# Shaping a nanobody against an ArsC family protein

The target, an ArsC family protein from Pseudomonadota: MFKLYGIKNCNTVKKSVDWLHSKKIDFEFMDVKKVSLDVVLLKQWVNDLPDGYSWETLVNRSGTTWRKLDDEQKKQADTQSGSFNLIIEKPSIMKRPVITKENHILTIGFNELIFSERLL

The starting nanobody: QVQLVESGGGLVQAGGSLRLSCAASGRSFSDYHMGWFRQAPGKERDIVAAILKGGGSTYYADSVKGRFTISRDNAKNTVYLQMNSLKPEDTAVYYCNADRPSKNDDENTNSWGQGTQVTVSS

Structure prediction before any mutation:
Amino acid sequence: MFKLYGIKNCNTVKKSVDWLHSKKIDFEFMDVKKVSLDVVLLKQWVNDLPDGYSWETLVNRSGTTWRKLDDEQKKQADTQSGSFNLIIEKPSIMKRPVITKENHILTIGFNELIFSERLL
Amino acid sequence: QVQLVESGGGLVQAGGSLRLSCAASGRSFSDYHMGWFRQAPGKERDIVAAILKGGGSTYYADSVKGRFTISRDNAKNTVYLQMNSLKPEDTAVYYCNADRPSKNDDENTNSWGQGTQVTVSS
């Protein structure tokens, strides 16, 4: 069973959900504003990332949430533990969606070619 | 964004072969995942094959496995689809797609070619 971690009113999440429905792939939606992410899960996620991802991939450094951070908060993202704390405190800073199977990340963000390679 | 131009389509007898090429213009071709999609008349466009950046990971739709091979040449900014043992069911417009990993939720990173017709006669 796939789990899709995201925020309901996000265009990238909508594109991902629409794609999964079009391929008739079952998944559980995990609203990151309601489901508390914790350090144990985040450590498990980054322990076995697919090629092309790192723990840094999880933090969106291009969005509004990032731009509203002060310099001390942005400095937290220089380390893995700091990035986990930012994600837990401000879930909207995490790139979305994160799609997992058995608590392992398969994809971060929407990319139809990666989705096809990793989810089909 | 990159601009994509497909070539190599045409009319071929069943059992024959064609090689499609997709030339990309623009910077950073090596950062893009590349793929081929096709759309038969009256059907939705659907994925045929993908080759991820780095060139090691590929995907093939079940209907083309063992017959089609996707490859890329980053020095020539080109992706290829070798199509062997063609069947009438492979008749479609074939589209090249390039997609760069998104940096944020709002970024549109897809580029599509104009398409090339492949017609396989019985």
């Amino acid at each position: 069973m796939f789990k899709l971690y995201g925020i309901k009113n996000c265009n990238t999440v909508k594109k991902s959900v629409d794609w999964l429905h079009s391929k008739k792939i079952d998944f559980e939606f995990m609203d990151v504003k309601k489901v508390s992410l914790d350090v144990v899960l985040l450590k498990q996620w980054v322990n076995d990332l697919p090629d092309g991802y790192s723990w840094e991939t999880l933090v969106n450094r291009s969005g509004t949430t990032w731009r509203k951070l002060d310099d001390e908060q942005k400095k937290q993202a220089d380390t893995q533990s700091g990035s986990f704390n930012l994600i837990i405190e401000k879930p909207s800073i995490m790139k979305r969606p994160v799609i997992t199977k058995e608590n392992h990340i398969l994809t971060i963000g929407f990319n139809e070619l990666i989705f096809s390679e990793r989810l089909l | 964004q990159v601009q994509l131009v497909e070539s190599g389509g045409g009319l071929v007898q069943a059992g024959g072969s064609l090689r499609l090429s997709c030339a990309a213009s623009g910077r950073s071709f090596s950062d893009y995942h590349m793929g081929w999609f096709r759309q038969a008349p009256g059907k939705e466009r659907d994925i045929v094959a993908a080759i991820l950046k780095g060139g090691g990971s590929t995907y093939y739709a079940d209907s083309v496995k063992g017959r089609f091979t996707i490859s890329r040449d980053n020095a020539k900014n080109t992706v290829y689809l070798q199509m062997n043992s063609l069947k009438p069911e492979d008749t479609a417009v074939y589209y090249c797609n390039a997609d760069r990993p998104s940096k944020n939720d709002d970024e549109n990173t897809n580029s599509w070619g104009q398409g090339t017709q492949v017609t396989v006669s019985s």

The site centered on a target helix carrying Leu113, Ile114 and Glu117. The nanobody's His33, Phe37, Ala50 and Leu52 surrounded target Leu113, while its third binding loop, CDR3, reached target Asn111, Ser62 and Thr12. Residues are numbered sequentially along each chain, not by an antibody scheme, and every mutation was in the binder. All structures and binding changes were computed, not measured.

## Around the helix and along CDR3

Step 1 changed Asp99 to Gly and Arg100 to Tyr. The predicted verdict was an impaired binder. Asp99 had rested against target Asn111, while Arg100 had no stable partner. Glycine may have removed that support and loosened the loop, but the variant could not be placed reliably.

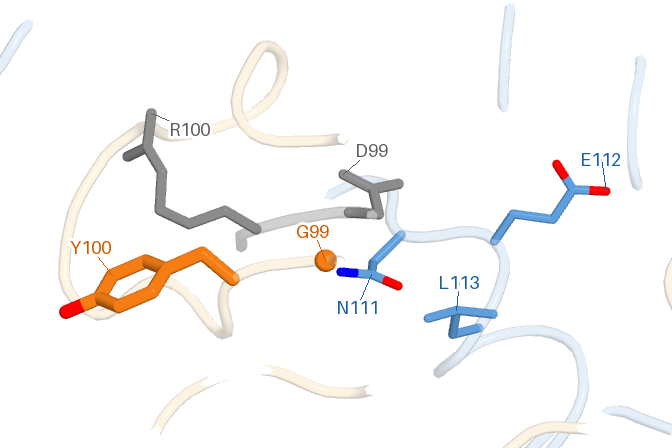
Asp99 to Gly and Arg100 to Tyr near target Asn111 and Leu113, with old side chains gray, new ones orange and target residues blue. Dashes in these pictures mark polar contacts in a single prediction; the description keeps to bonds found in a majority of the models.

Step 2 combined His33 to Leu, Gly55 to Ser and Asn110 to Glu, and was predicted to bind worse. Only His33 had made steady contacts, with target Leu113 and Ile114. Its flat ring may fit there better than a branched chain, though the new arrangement was uncertain.

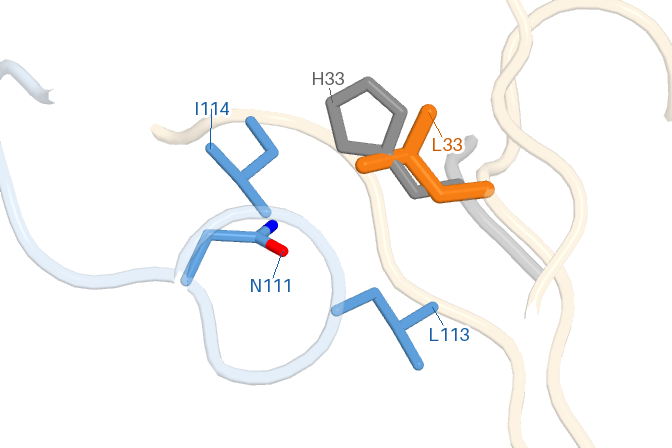
His33 to Leu beside target Asn111, Leu113 and Ile114.

In step 3, the computed effect of Leu52 to His and Lys103 to Trp was strongly detrimental. Leu52 had nestled against target Leu113, Ile114 and Glu117, whereas Lys103 only grazed the target. No convincing complex emerged, perhaps because histidine was too polar for that patch or tryptophan too bulky for the loop.

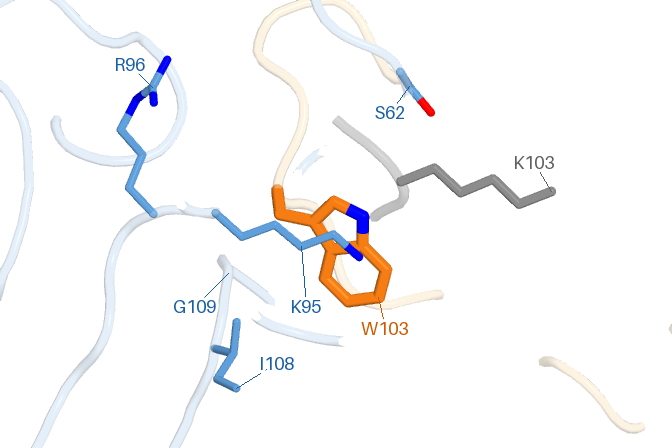
Lys103 to Trp, overlaid on the earlier pose near target Ser62, Lys95 and Arg96.

According to the model, step 4, Tyr59 to Leu with Asp105 to Glu, greatly decreased binding. Tyr59 had lain across target Ser116, Glu117 and Leu120, and the backbone of Asp105 had hydrogen-bonded to target Thr12. Losing the broad aromatic face is a plausible cause, although the new contacts were unresolved.

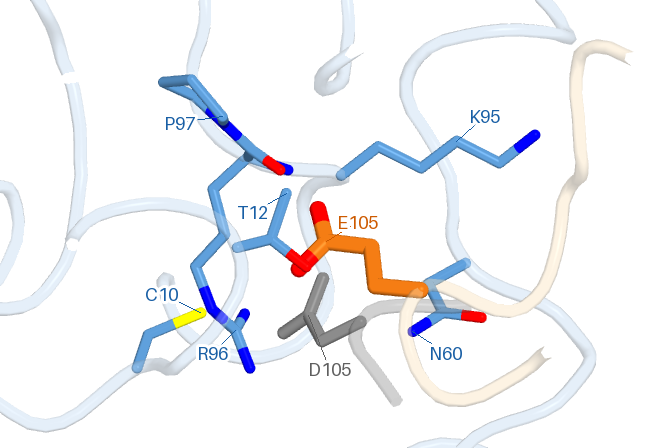
Asp105 to Glu, overlaid on the earlier pose near target Thr12, Asn60 and Lys95.

Step 5 paired His33 to Ser with Gly35 to Leu. The modelled verdict was a badly impaired binder, with no dependable placement. Serine would cover less of target Leu113 and Ile114 than histidine had, and leucine may have crowded the spot where Gly35 just brushed that same Leu113.

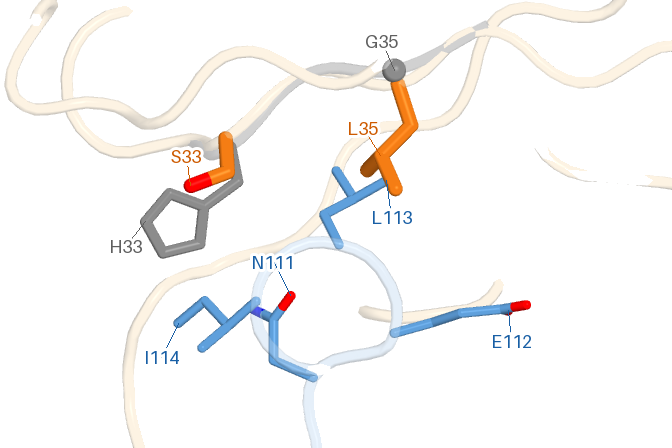
His33 to Ser and Gly35 to Leu, overlaid on the earlier pose by target Leu113 and Ile114.

The step 6 variant, carrying Gly35 to Ala, Tyr59 to Val and Asp99 to Tyr, was expected to bind worse. It removed the ring lying on target Ser116, Glu117 and Leu120 and added bulk near target Leu113 and Asn111. Either could have hurt, and the predicted complex was too uncertain to say which.

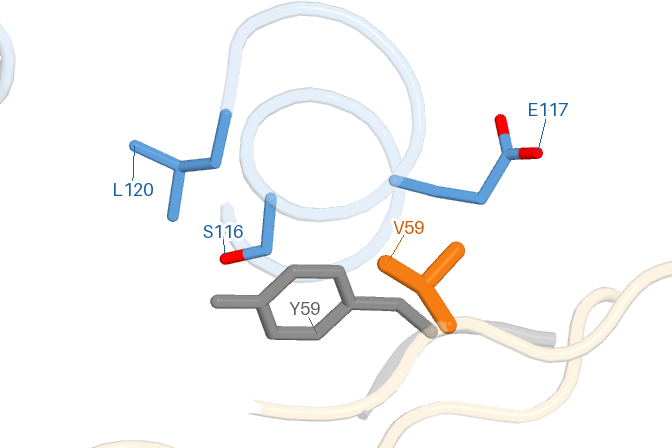
Tyr59 to Val, overlaid on the earlier pose by target Ser116, Glu117 and Leu120.

In step 7, the predicted effect of Pro101 to His and Asp105 to Ser was detrimental. Pro101 had lightly touched target Asn111, and Asp105 had made its backbone bond to target Thr12. No reliable geometry emerged, possibly because proline's stiffness had helped shape CDR3. The starting nanobody remained the running best.

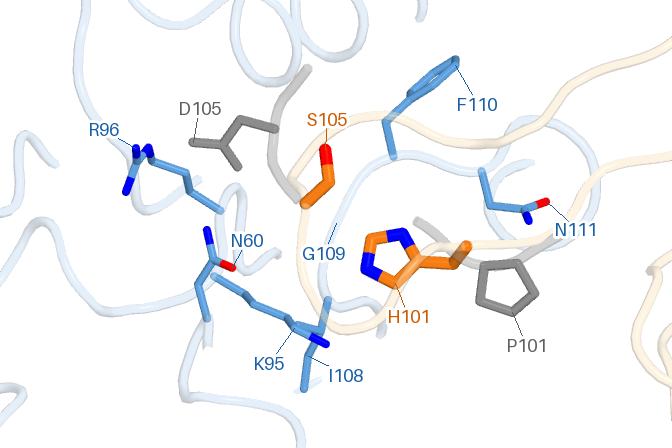
Pro101 to His and Asp105 to Ser, overlaid on the earlier pose near target Asn60, Lys95 and Asn111.

According to the model, step 8, Tyr59 to Phe with Asp105 to Ser, increased binding. Phe59 kept the contacts with target Ser116, Glu117 and Leu120, so these did not require tyrosine's hydroxyl. Ser105 gave up the bond to target Thr12 and only skimmed target Asn60, Ser62 and Lys95. Its neighbors, however, gained backbone hydrogen bonds: Lys103 to target Lys95, and Asn104 to target Arg61 and Ser62. A small, neutral residue may have let the loop settle, although the same serine had not rescued step 7. This became the running best.

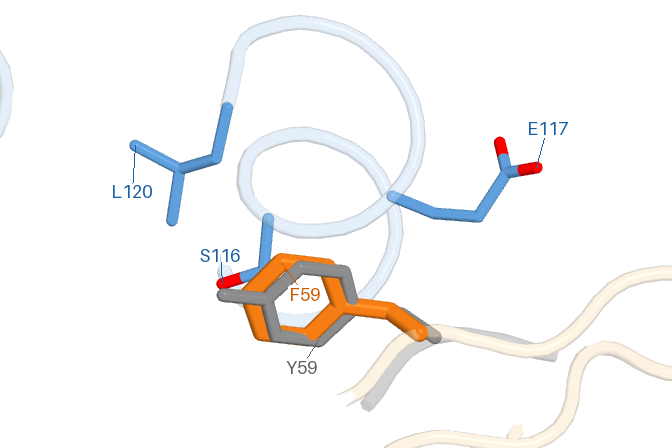
Tyr59 to Phe against target Ser116, Glu117 and Leu120.

## CDR3 and the target's loops

Step 9 changed Ser102 to Gly and Ser105 back to Asp. The computed verdict was a poorer binder. Position 102 lost its faint touch on target Lys95, and Asp105 sat loosely by target Thr12, Arg96 and Gly109. Binder Asn104 lost its bonds to target Arg61 and Ser62, suggesting a shifted loop, and binder Ser57 left target Glu117.

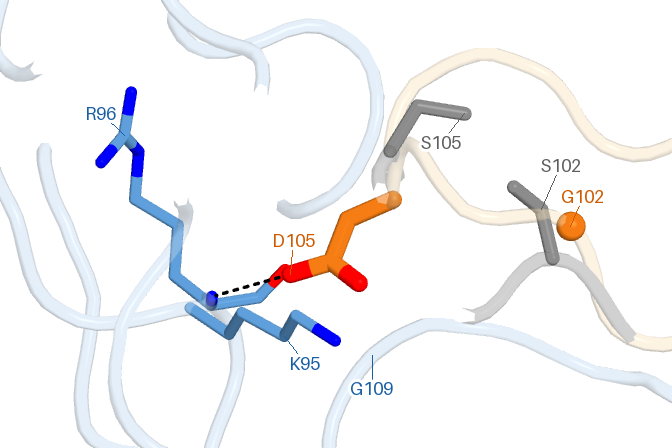
Ser102 to Gly and Ser105 to Asp near target Lys95, Arg96 and Gly109, with the old binder overlaid on the new pose.

Step 10 brought Lys53 to Ala, Asp99 to Asn and Asn108 to Pro, and was predicted to bind better. Position 53 had no steady contact in either form, and Asn99 preserved a hydrogen bond to target Asn111. Position 108 traded a hydrogen bond to the backbone of target Phe110 for packing against target Asn111. Meanwhile, binder Asp106 bonded backbone to backbone with that Phe110, and binder Glu107 gained a hydrogen bond to target Thr12 and contact with target Lys15. Proline may have steadied this stretch, though its contribution was not isolated. All three mutations joined the running best.

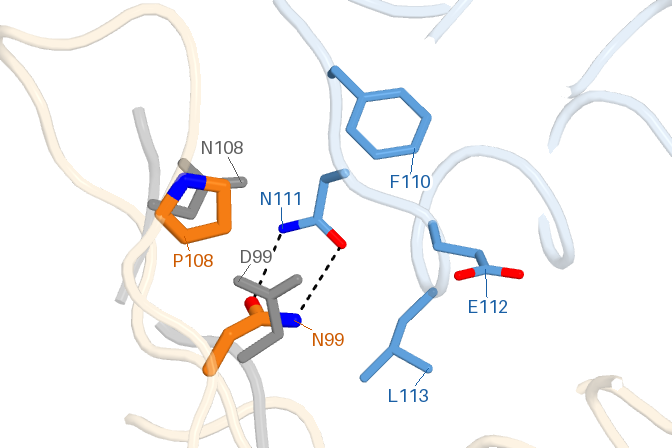
Asp99 to Asn and Asn108 to Pro beside target Phe110 and Asn111.

In step 11, the modelled effect of Lys103 to Arg, Asn104 to Phe and Ser105 to Ile was severely detrimental. This segment had held target Lys95 and Ser62 through its backbone, with Asn104 also leaning on target Arg61. Larger side chains may have blocked that close approach, but no trustworthy complex was available to show it.

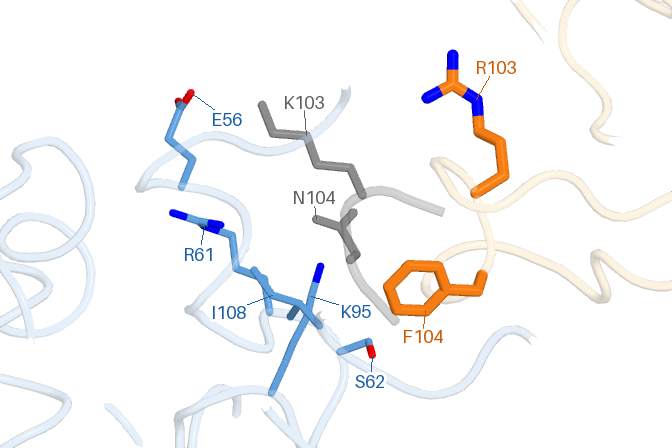
Lys103 to Arg and Asn104 to Phe, overlaid on the earlier pose near target Arg61, Ser62 and Lys95.

According to the model, step 12, Ser105 to Gln with Glu107 to Val, sharply decreased binding and left the nanobody's position unclear. Ser105 had made only glancing contacts, but Glu107 had hydrogen-bonded to target Thr12 and formed a salt bridge with target Lys15. Valine's side chain can do neither, which probably contributed.

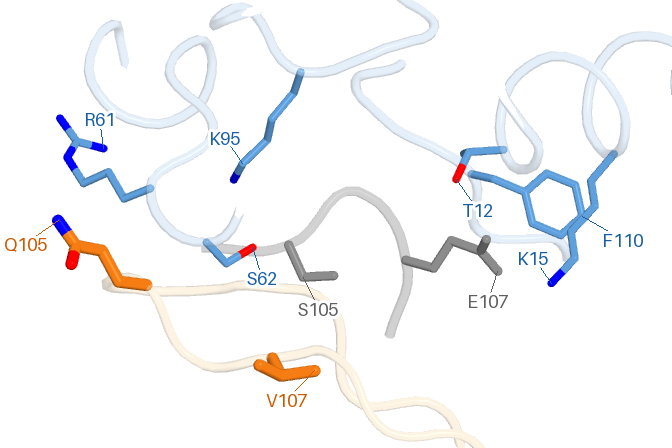
Ser105 to Gln and Glu107 to Val, overlaid on the earlier pose near target Thr12, Lys15 and Ser62.

Step 13 changed Ser105 to Asp and Asp106 to Leu. The predicted verdict was a weaker binder. Asp105 gained a salt bridge with target Lys95 and a backbone bond to target Ser62. But where Asp106 had touched target Thr12 and Lys95 and bonded to the backbones of target Arg96 and Phe110, leucine merely grazed target Ser62. Binder Lys103 and Glu107 also lost hydrogen bonds. The new charge pair apparently could not replace that network.

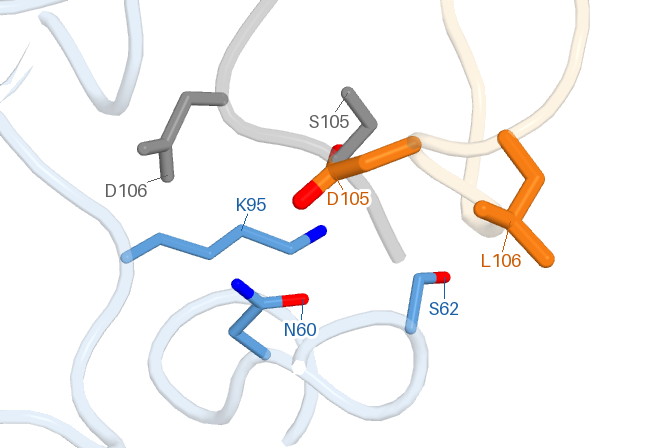
Ser105 to Asp and Asp106 to Leu near target Asn60, Ser62 and Lys95, with the old binder overlaid on the new pose.

## CDR2 and the middle of CDR3

Step 14 combined Ser28 to Thr, Phe59 to Tyr, Lys103 to Asn and Ser105 to Asp, and was expected to bind far worse. Position 28 stayed out of the interface, and Tyr59 met the same residues as Phe59. In CDR3, Asn103 lacked the backbone bond to target Lys95, and Asp105 had no lasting partner. Binder Asn104 and Asp106 lost bonds to target Ser62 and Arg96, respectively, pointing to the loop as the likely problem.

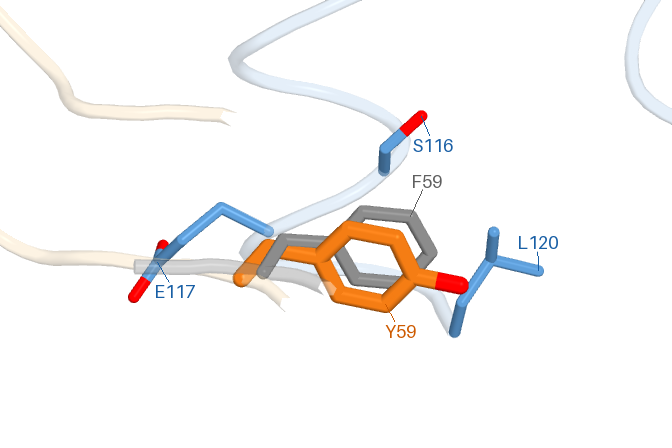
Phe59 to Tyr beside target Ser116, Glu117 and Leu120.

In step 15, the computed effect of Phe59 to Tyr, Asn99 to Asp and Ser105 to Asp was strongly detrimental. Tyr59 again kept the ring's contacts, while Asp99 touched target Asn111 without a hydrogen bond. Asp105 bonded to target Asn60, but the backbone of binder Lys103 switched from target Lys95 to Ser62, and binder Asp106 let go of target Thr12 and Arg96. The loop seemed to have exchanged its grip for a poorer one.

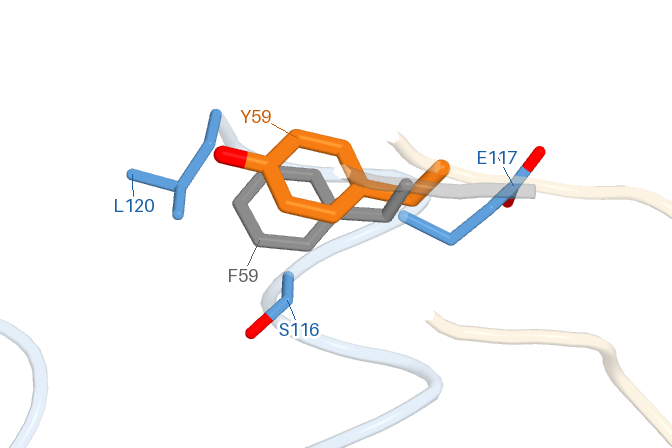
Phe59 to Tyr facing target Ser116, Glu117 and Leu120.

According to the model, step 16, with Phe59 to Tyr, Lys103 to Asn and Ser105 to Asp, greatly decreased binding. The loss in step 14 therefore had not required Thr28. The ring's contacts held and Asp105 bonded to target Asn60, but Asn103 only brushed the target. Binder Asn104 lost its bond to target Ser62, as did binder Asp106 those to target Arg96 and Phe110.

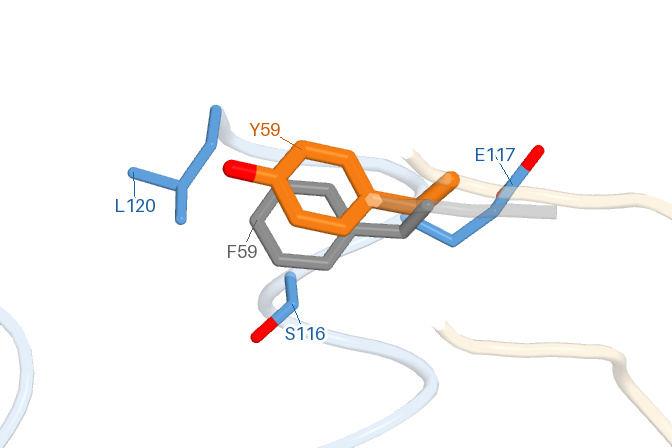
Phe59 to Tyr alongside target Ser116, Glu117 and Leu120.

Step 17 changed Gly55 to Ser, Thr58 to Val, Ser102 to Glu and Lys103 to Glu. The predicted verdict was an improved binder, replacing step 10 as the running best. Ser55 newly skimmed target Asp51, Val58 and Glu102 kept faint contacts with target Glu117 and Lys95, respectively, and Glu103 retained the backbone bond to that lysine. Binder Ser57 lost a hydrogen bond to target Glu117. These contacts do not explain the gain, although added negative charge near target Lys95 may have helped.

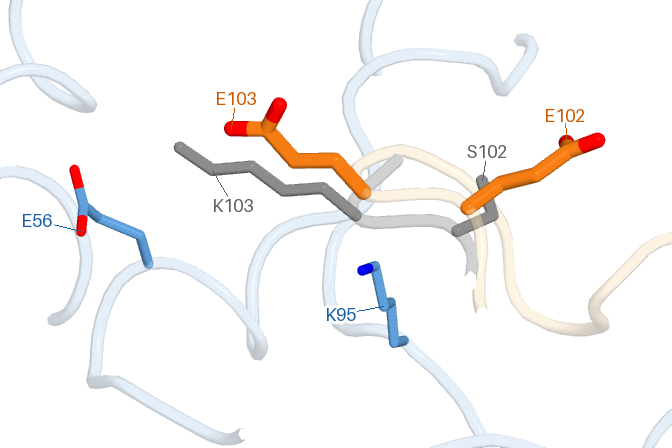
Ser102 to Glu and Lys103 to Glu near target Glu56 and Lys95.

## The whole interface

The overall best design came from step 17 and also carried the mutations of steps 8 and 10. It had a confidently modelled interface and was predicted to bind far better than the start.

Its sequence: QVQLVESGGGLVQAGGSLRLSCAASGRSFSDYHMGWFRQAPGKERDIVAAILAGSGSVFYADSVKGRFTISRDNAKNTVYLQMNSLKPEDTAVYYCNANRPEENSDEPTNSWGQGTQVTVSS

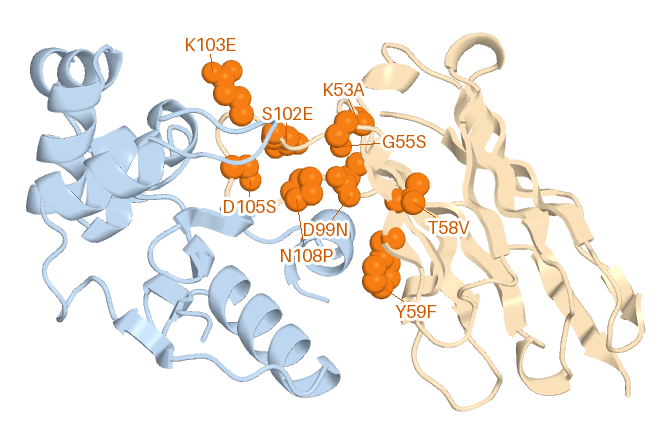
The final complex, with the target pale blue, the binder pale orange and side chains that differ from the start as orange spheres.

Because mutations always came in groups, preferences at single positions are inferences. On the helix, the predictions favor enclosing target Leu113 with the binder's His33 and nonpolar Phe37, Ile47, Ala50 and Leu52. They also favor an aromatic ring at binder position 59, phenylalanine in the best design, across target Ser116, Glu117 and Leu120. Binder Asp46 supplies a salt bridge to target Lys23.

In CDR3, the predictions favor a polar network: Asn99 and a rigid Pro108 at target Asn111, the backbones of positions 103 and 104 at target Lys95 and Ser62, Asp106 bonding to target Asn60, Arg96 and Phe110, and Glu107 at target Thr12 and Lys15. A small serine at binder position 105 and acidic residues at 102 and 103 suit that arrangement. The predictions argue against removing the binder's rings at 33 and 59, enlarging Gly35 or Ser105, and putting hydrophobic side chains at 104 through 107.